Q: What surface of the target does the binder cover?

A: A mostly helical face of a DUF924 domain-containing protein from Rhodobacterales, where nonpolar and aromatic side chains lie among polar ones. Structures and binding outcomes here are all computed predictions, not laboratory measurements.

Q: The target is: MGFLPTDVLDFWFPDTGHQNAPETYAAFWSGHMQGGMDDAIISGFADLTHAAATGLLVHWADTARGRLALIVALDQFSRSLWRNTPAAYAQDIKAARLALEGMANGHFGCLQPWEIMFFYIAIAHCEGPDHLARMHKLDDAVELVI

The starting 75-residue minibinder is: MSLREKKIRFLRLMNKIINAAVEIRKKYGKRVELSDEELEKVREEAKEVVKEIMEEEGFDLENAEDFIDIMLRMI

Structure prediction before any mutation:
Amino acid sequence: MGFLPTDVLDFWFPDTGHQNAPETYAAFWSGHMQGGMDDAIISGFADLTHAAATGLLVHWADTARGRLALIVALDQFSRSLWRNTPAAYAQDIKAARLALEGMANGHFGCLQPWEIMFFYIAIAHCEGPDHLARMHKLDDAVELVI
Amino acid sequence: MSLREKKIRFLRLMNKIINAAVEIRKKYGKRVELSDEELEKVREEAKEVVKEIMEEEGFDLENAEDFIDIMLRMI
Repeated sequence: MGFLPTDVLDFWFPDTGHQNAPETYAAFWSGHMQGGMDDAIISGFADLTHAAATGLLVHWADTARGRLALIVALDQFSRSLWRNTPAAYAQDIKAARLALEGMANGHFGCLQPWEIMFFYIAIAHCEGPDHLARMHKLDDAVELVI
Repeated sequence: MSLREKKIRFLRLMNKIINAAVEIRKKYGKRVELSDEELEKVREEAKEVVKEIMEEEGFDLENAEDFIDIMLRMI
């Protein structure tokens, strides 16, 4: 009930020096993305992830950071919670739509590079018609931030 | 290197890694759909591609395994 975007963001983007050396986030996520963090997500974020998947947290998308948190929950936490099943991918379209909307409405530009990459990842995960066109559009948007 | 330059270089690196992961996934399929033999081929290709991208973007290869792991998770 009392789920907040910061519950997700403080977990996924801890600032223990990473923001001054962004490449060190790779070691952090490598441990998490490889399933090393799955137990933490299963034990601490299962209810939040289910709420995100069933549409209860859509109001998070009203802000750039809330949108980011929702994308992470739908794209990354779903994969940890439902690993090795088709359910891990069931939220990909929803996450990609949120990322595309955030590019169009200016939320993308409010975020740091290590945050922006999860918009990119969500879009990349959503296969189907026009996938390459969406990737090229995202490449262009990333180059403008650079 | 300034913090701004570090941020830009990191974003450029991750953009290239994600694009490469998409290309590998198109070639082989999603990770969950792969046989053990196919996974080994994907792993070997990912190692070479990530190291090439890291060198291109000016990163030391000492952290290559972390970025290889990230790429493999996106397949």

Each mutant of the binder is compared with the parent, the best design so far. Does M14→W hurt or help binding?

A: It is predicted to hurt. M14, in binder helix 1, rests against target M117, and the mutant cannot be placed reliably. The rigid ring may not fit where flexible methionine does.

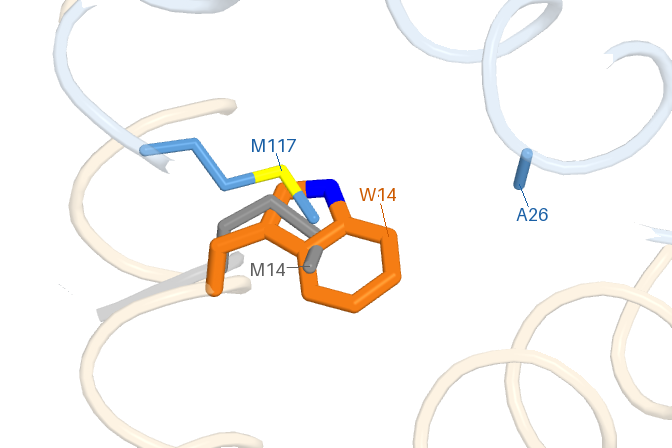
M14→W near target A26 and M117, with the old side chain gray, the new one orange and target residues blue. Each close-up shows one of several predicted models, with close polar atoms joined by dashes; the text follows the consensus of the predictions, so the two can differ.

Q: Does N15→D + I18→L + I70→K give better affinity than the parent?

A: No, far poorer predicted affinity. In the parent, binder N15 hydrogen-bonds to target Y120, binder I18 meets target Y120 and I121, and I70 in helix 3 meets target A26 and M33. The mutant's placement is uncertain. Lysine on a nonpolar patch could be costly, but no mutation is isolated.

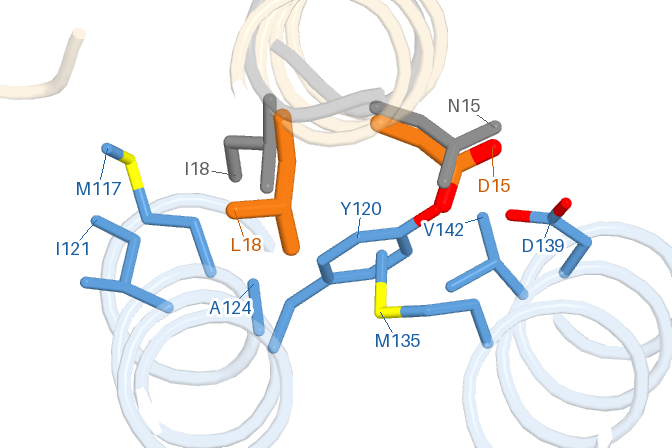
I18→L and N15→D, laid onto the parent's pose, near target Y120, I121 and D139.

Q: Is binding increased, decreased or unchanged by D69→N?

A: About unchanged, as modelled. D69 in binder helix 3 hydrogen-bonds to target S30 and Q34. Asparagine keeps the first bond and still touches Q34, so the charge seems dispensable. Binder N15 loses its bond to target Y120, and the parent stays.

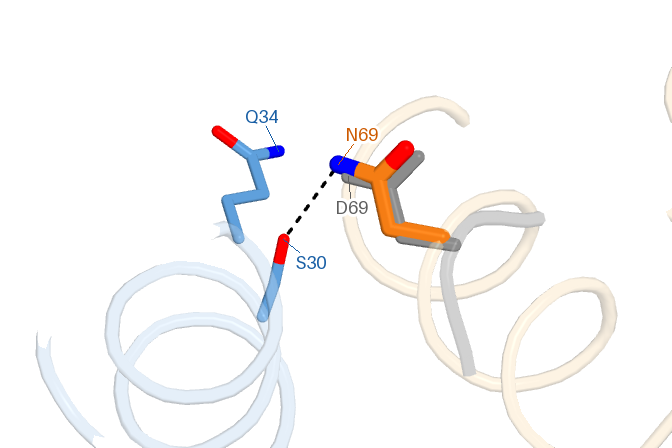
D69→N beside target S30 and Q34.

Q: Does the F10→I + E23→D + F59→L mutant retain less affinity?

A: Yes, it is expected to retain far less. F10 in binder helix 1 lies against target P22, E23, W114 and M117, and binder loop residue F59 touches target E23. The binder's own E23 has no lasting contact. No dependable complex emerges, perhaps because two aromatic rings are gone.

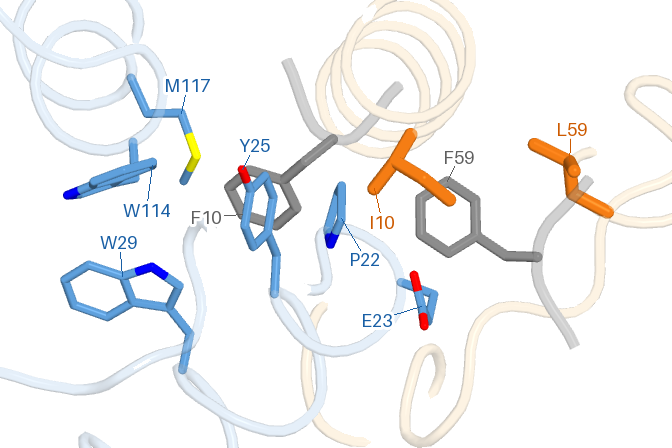
F10→I and F59→L near target P22, E23, W114 and M117.

Q: In what direction, if any, does N19→L move binding?

A: Sharply downward, in the prediction. N19 in binder helix 1 hydrogen-bonds to target Y120. Leucine's side chain cannot, and the binding mode becomes uncertain, suggesting that this spot needs a polar group.

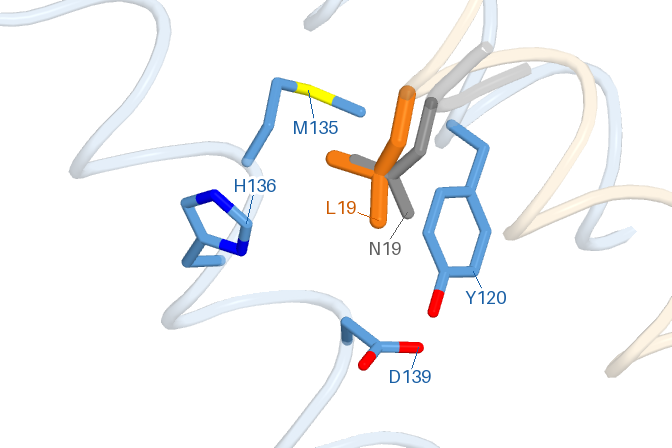
N19→L near target Y120, M135 and D139.

Q: Does M14→Y help or hurt?

A: It hurts predicted binding. Tyrosine still touches target M117, but binder F10 loses its contact there, and binder N15 loses its bond to target Y120. The ring may unsettle its neighbours.

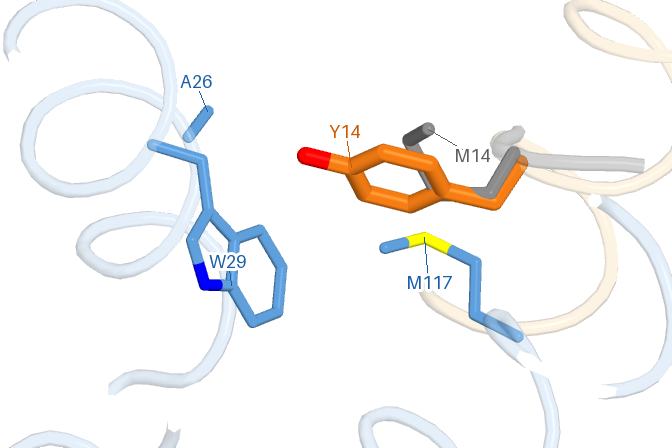
M14→Y near target A26, W29 and M117.

Q: Does M14→F improve on the parent's affinity?

A: No, computed affinity is poorer. Methionine's contact with target M117 gives way to an ill-defined complex. All three aromatic replacements fare worse, which suggests limited room for a ring.

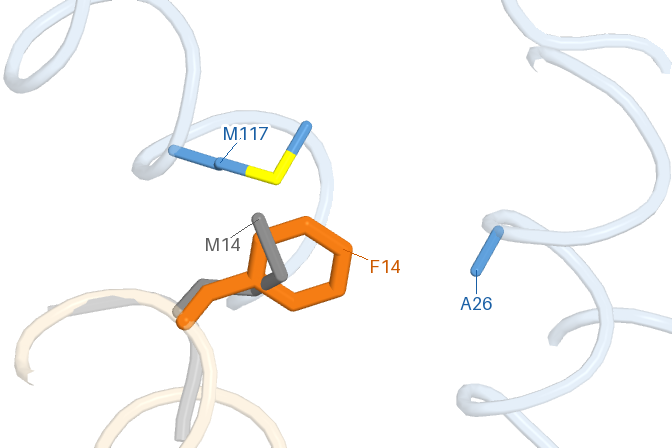
M14→F near target A26 and M117.

Q: How would you classify binding with K6→V + M14→N + D69→Y?

A: Greatly decreased, as predicted. Binder K6, in helix 1, only grazes target N20 and P22. The other mutations replace the methionine against target M117 and the aspartate bonded to target S30 and Q34. Those losses may matter, but the effects are inseparable and the mutant's structure unreliable.

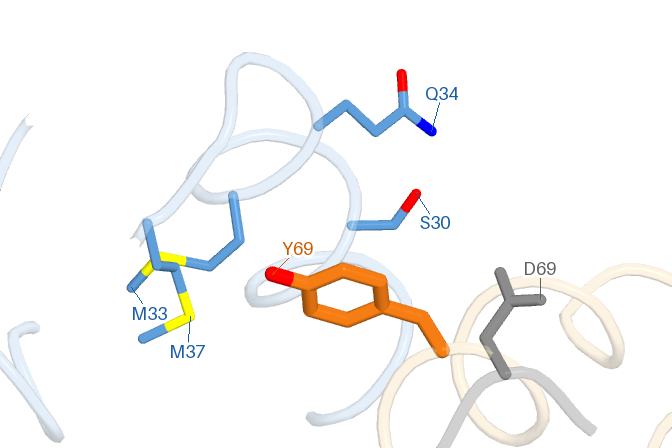
D69→Y near target S30, M33, Q34 and M37.

Q: Does N15→R + V32→A + R73→Y leave less affinity than the parent has?

A: No, it holds more predicted affinity and becomes the parent. Binder R15 stays against target Y120, trading the hydrogen bond for a salt bridge to target E143. Binder loop residue A32 only brushes target Y89, where valine packed.

In binder helix 3, R73 sat against target M33, close to the likewise positive target R83. Tyrosine keeps M33, reaches target Q76, R79 and H125, and hydrogen-bonds to Q76. Relieved repulsion and the new charge pair may both contribute.

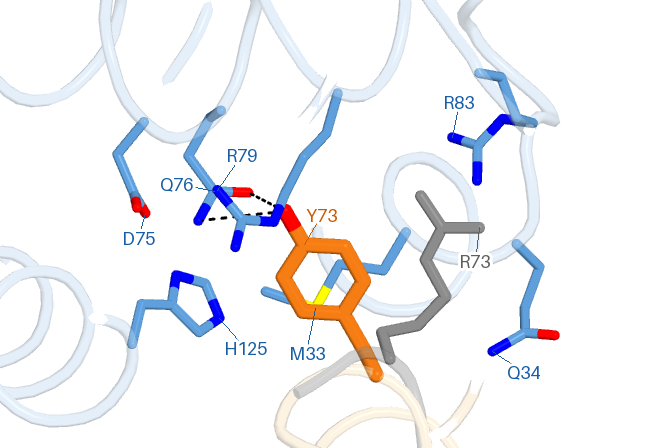
R73→Y among target M33, Q76, R79, R83 and H125.

Q: Which way does M74→E move binding?

A: Modelled binding stays about level, so the parent is kept. M74 in binder helix 3 touches target I121 and H125. Glutamate keeps I121 and hydrogen-bonds to H125, but bonds from binder N19 to target D139 and binder Y73 to target Q76 disappear. Gains and losses may cancel.

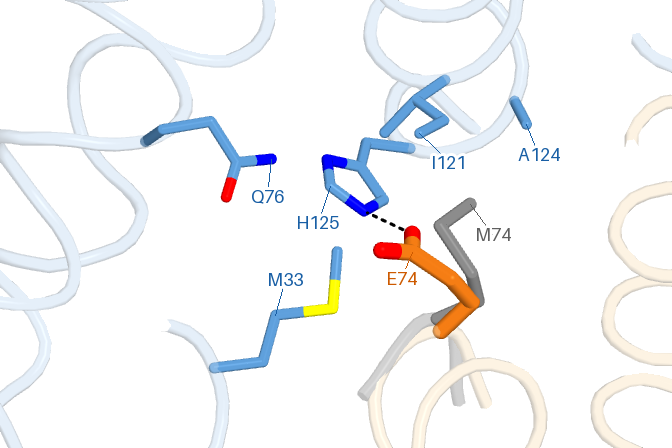
M74→E near target Q76, I121 and H125.

Q: Does L3→A + F10→A + Y73→K hurt or help?

A: It is predicted to hurt badly, leaving no trustworthy arrangement. L3 in binder helix 1 touches target N20. The alanines trim that side chain and the ring against target W114 and M117, while lysine returns positive charge near target R79 and R83. Any of these could contribute.

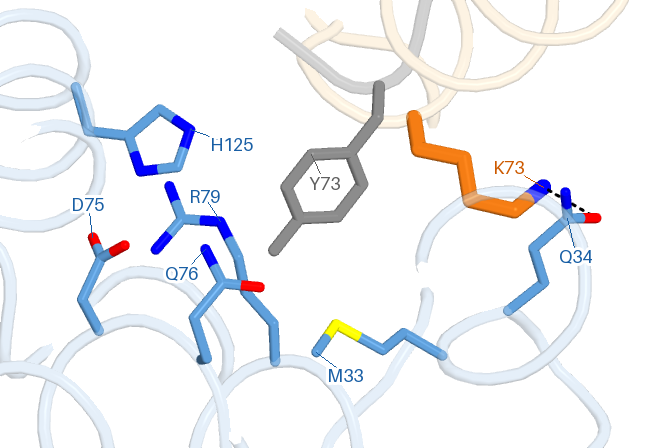
Y73→K near target M33, Q76, R79 and H125.

Q: Does I75→A give better affinity?

A: Yes, far better predicted affinity, making this the new parent. The binder's terminal isoleucine has no stable contact, whereas alanine's backbone hydrogen-bonds to target H125. In the binder's loop, K30 meets target Y89, and R31 bonds to target N84 and Y89, although helix 1 gives up contacts with target E127, L132 and D139. A smaller end residue may let the binder seat better.

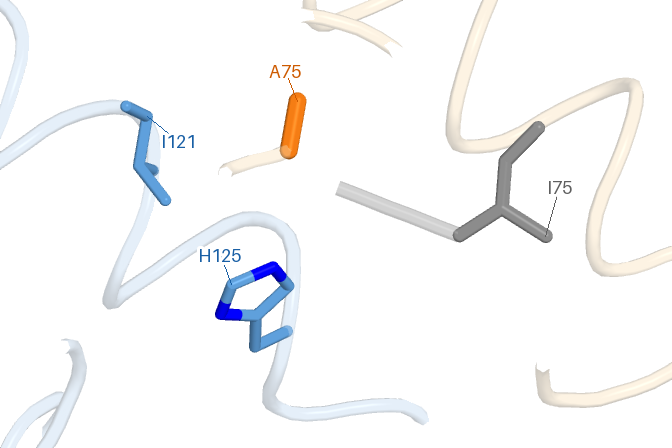
I75→A near target I121 and H125, with the old binder laid onto the new pose.

Q: Does D66→E increase binding, decrease it or leave it unchanged?

A: Computed binding is essentially unchanged, and the parent stays. Either residue in binder helix 3 lies against target A26, A27 and S30, though glutamate drops the bond to S30. Binder N19 gains a bond to target Y120 while binder R31 loses one to target N84, possibly an even trade.

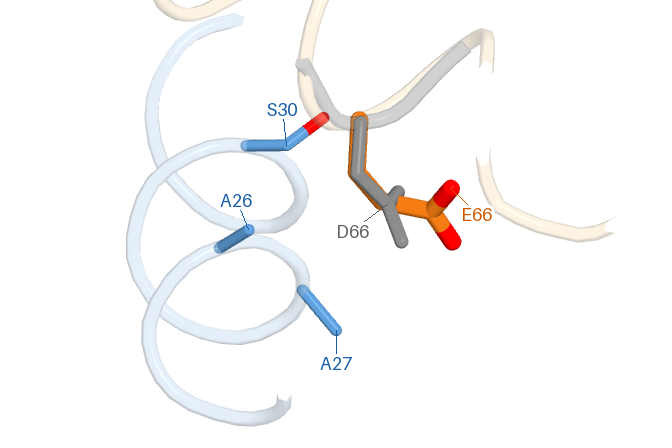
D66→E beside target A26, A27 and S30.

Q: Does the R4→I + M14→Y + R31→L mutant retain less affinity?

A: Yes, far less in the prediction. R4 in binder helix 1 bonds to the backbone of target I146, and binder R31 to target N84 and Y89. Neither replacement holds a contact. Binder Y14 touches target W29 and M117 and bonds to the backbone of target A26, but it already fared worse alone in an earlier parent. The lost polar links may add to that cost.

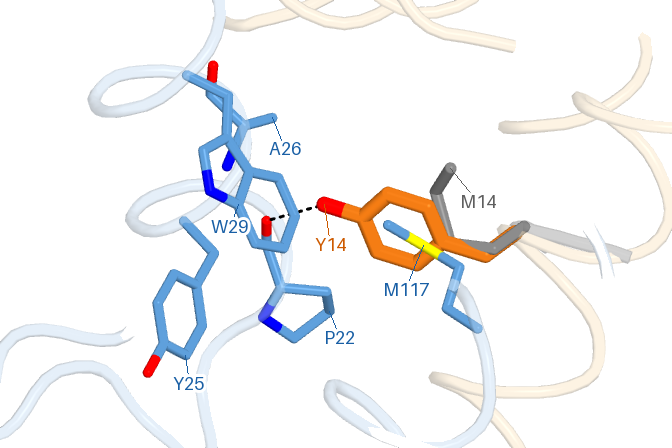
M14→Y near target A26, W29 and M117.

Q: Where does L11→A + M14→Q + A75→G take binding?

A: Steeply downward, as modelled. L11 in binder helix 1 covers target P113, I116, M117 and V142, while alanine reaches only target P113 and W114. Binder Q14 keeps target M117 and bonds to target Y25, and binder G75 bonds to target M33 and R83 instead of H125. The binder shifts, and its K7 loses target Q112 and P113. The new hydrogen bonds apparently cannot replace the nonpolar packing.

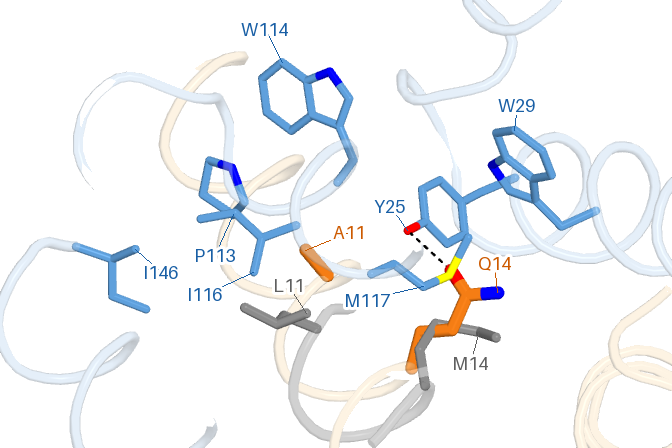
L11→A and M14→Q near target Y25, P113, W114 and M117.

Q: Is L3→F a help or a hindrance?

A: A hindrance to predicted binding. Phenylalanine keeps target N20 and adds target Q19 and W114, while binder M74 loses target M33. These contacts do not clearly explain the decline.

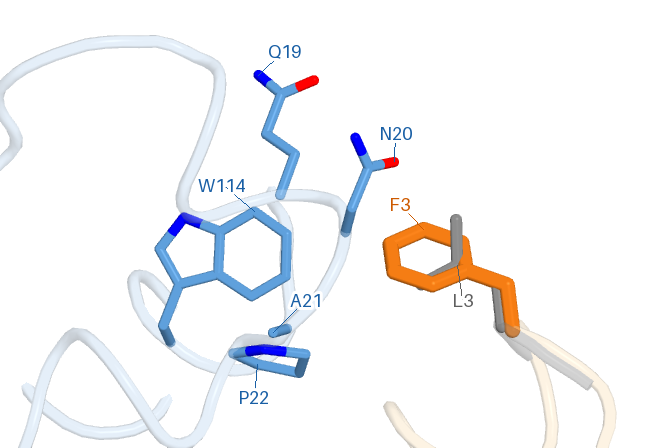
L3→F near target Q19, N20 and W114.

Q: Does D69→Y alone give better affinity than the parent?

A: No, expected affinity is poorer. Tyrosine leans on target M33 and Q34 but forfeits aspartate's bonds to target S30 and Q34. Binder A75 also loses its bond to target H125, and binder L11 its contact with target I116. Since asparagine was tolerated earlier, a small hydrogen-bonding group seems preferred.

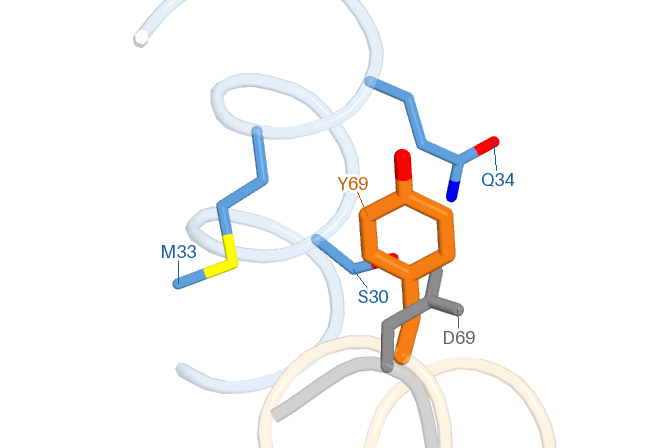
D69→Y beside target S30, M33 and Q34.

Q: Which design is best overall?

A: The one carrying N15→R + V32→A + R73→Y + I75→A, predicted to bind far better than the start, with a confidently modelled interface: MSLREKKIRFLRLMRKIINAAVEIRKKYGKRAELSDEELEKVREEAKEVVKEIMEEEGFDLENAEDFIDIMLYMA

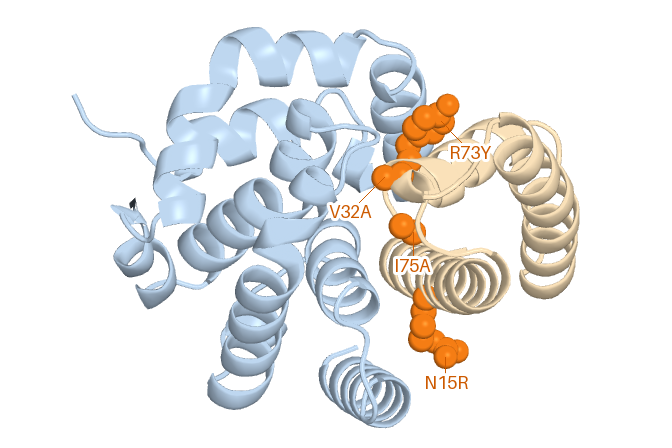
The final complex, with the target pale blue, the binder pale orange and side chains changed from the start as orange spheres.

Q: What does this target want from a binder?

A: The predictions favor a nonpolar face on binder helix 1, with aromatic F10, aliphatic L11 and I18, and flexible M14 covering the target from P113 to I121. Beside it, they favor polar N19, and the best design pairs binder R15 with target D139. Binder R4 and R31 supply outlying hydrogen bonds.

Toward the binder's end, they favor a small polar residue at 69, tyrosine at 73 against target M33 and R83, and alanine at 75, with its backbone reaching target H125. Glutamate is tolerated at binder 66, and was at 74 before I75→A.

They disfavor rings at binder 14, leucine at 19, phenylalanine at 3 and tyrosine at 69. Shrinking binder 10 or 11, making 4 or 31 nonpolar, or placing positive charge at 70 or 73 also looks unfavorable, though that evidence, like the support for R15 and Y73, comes only from combined mutations.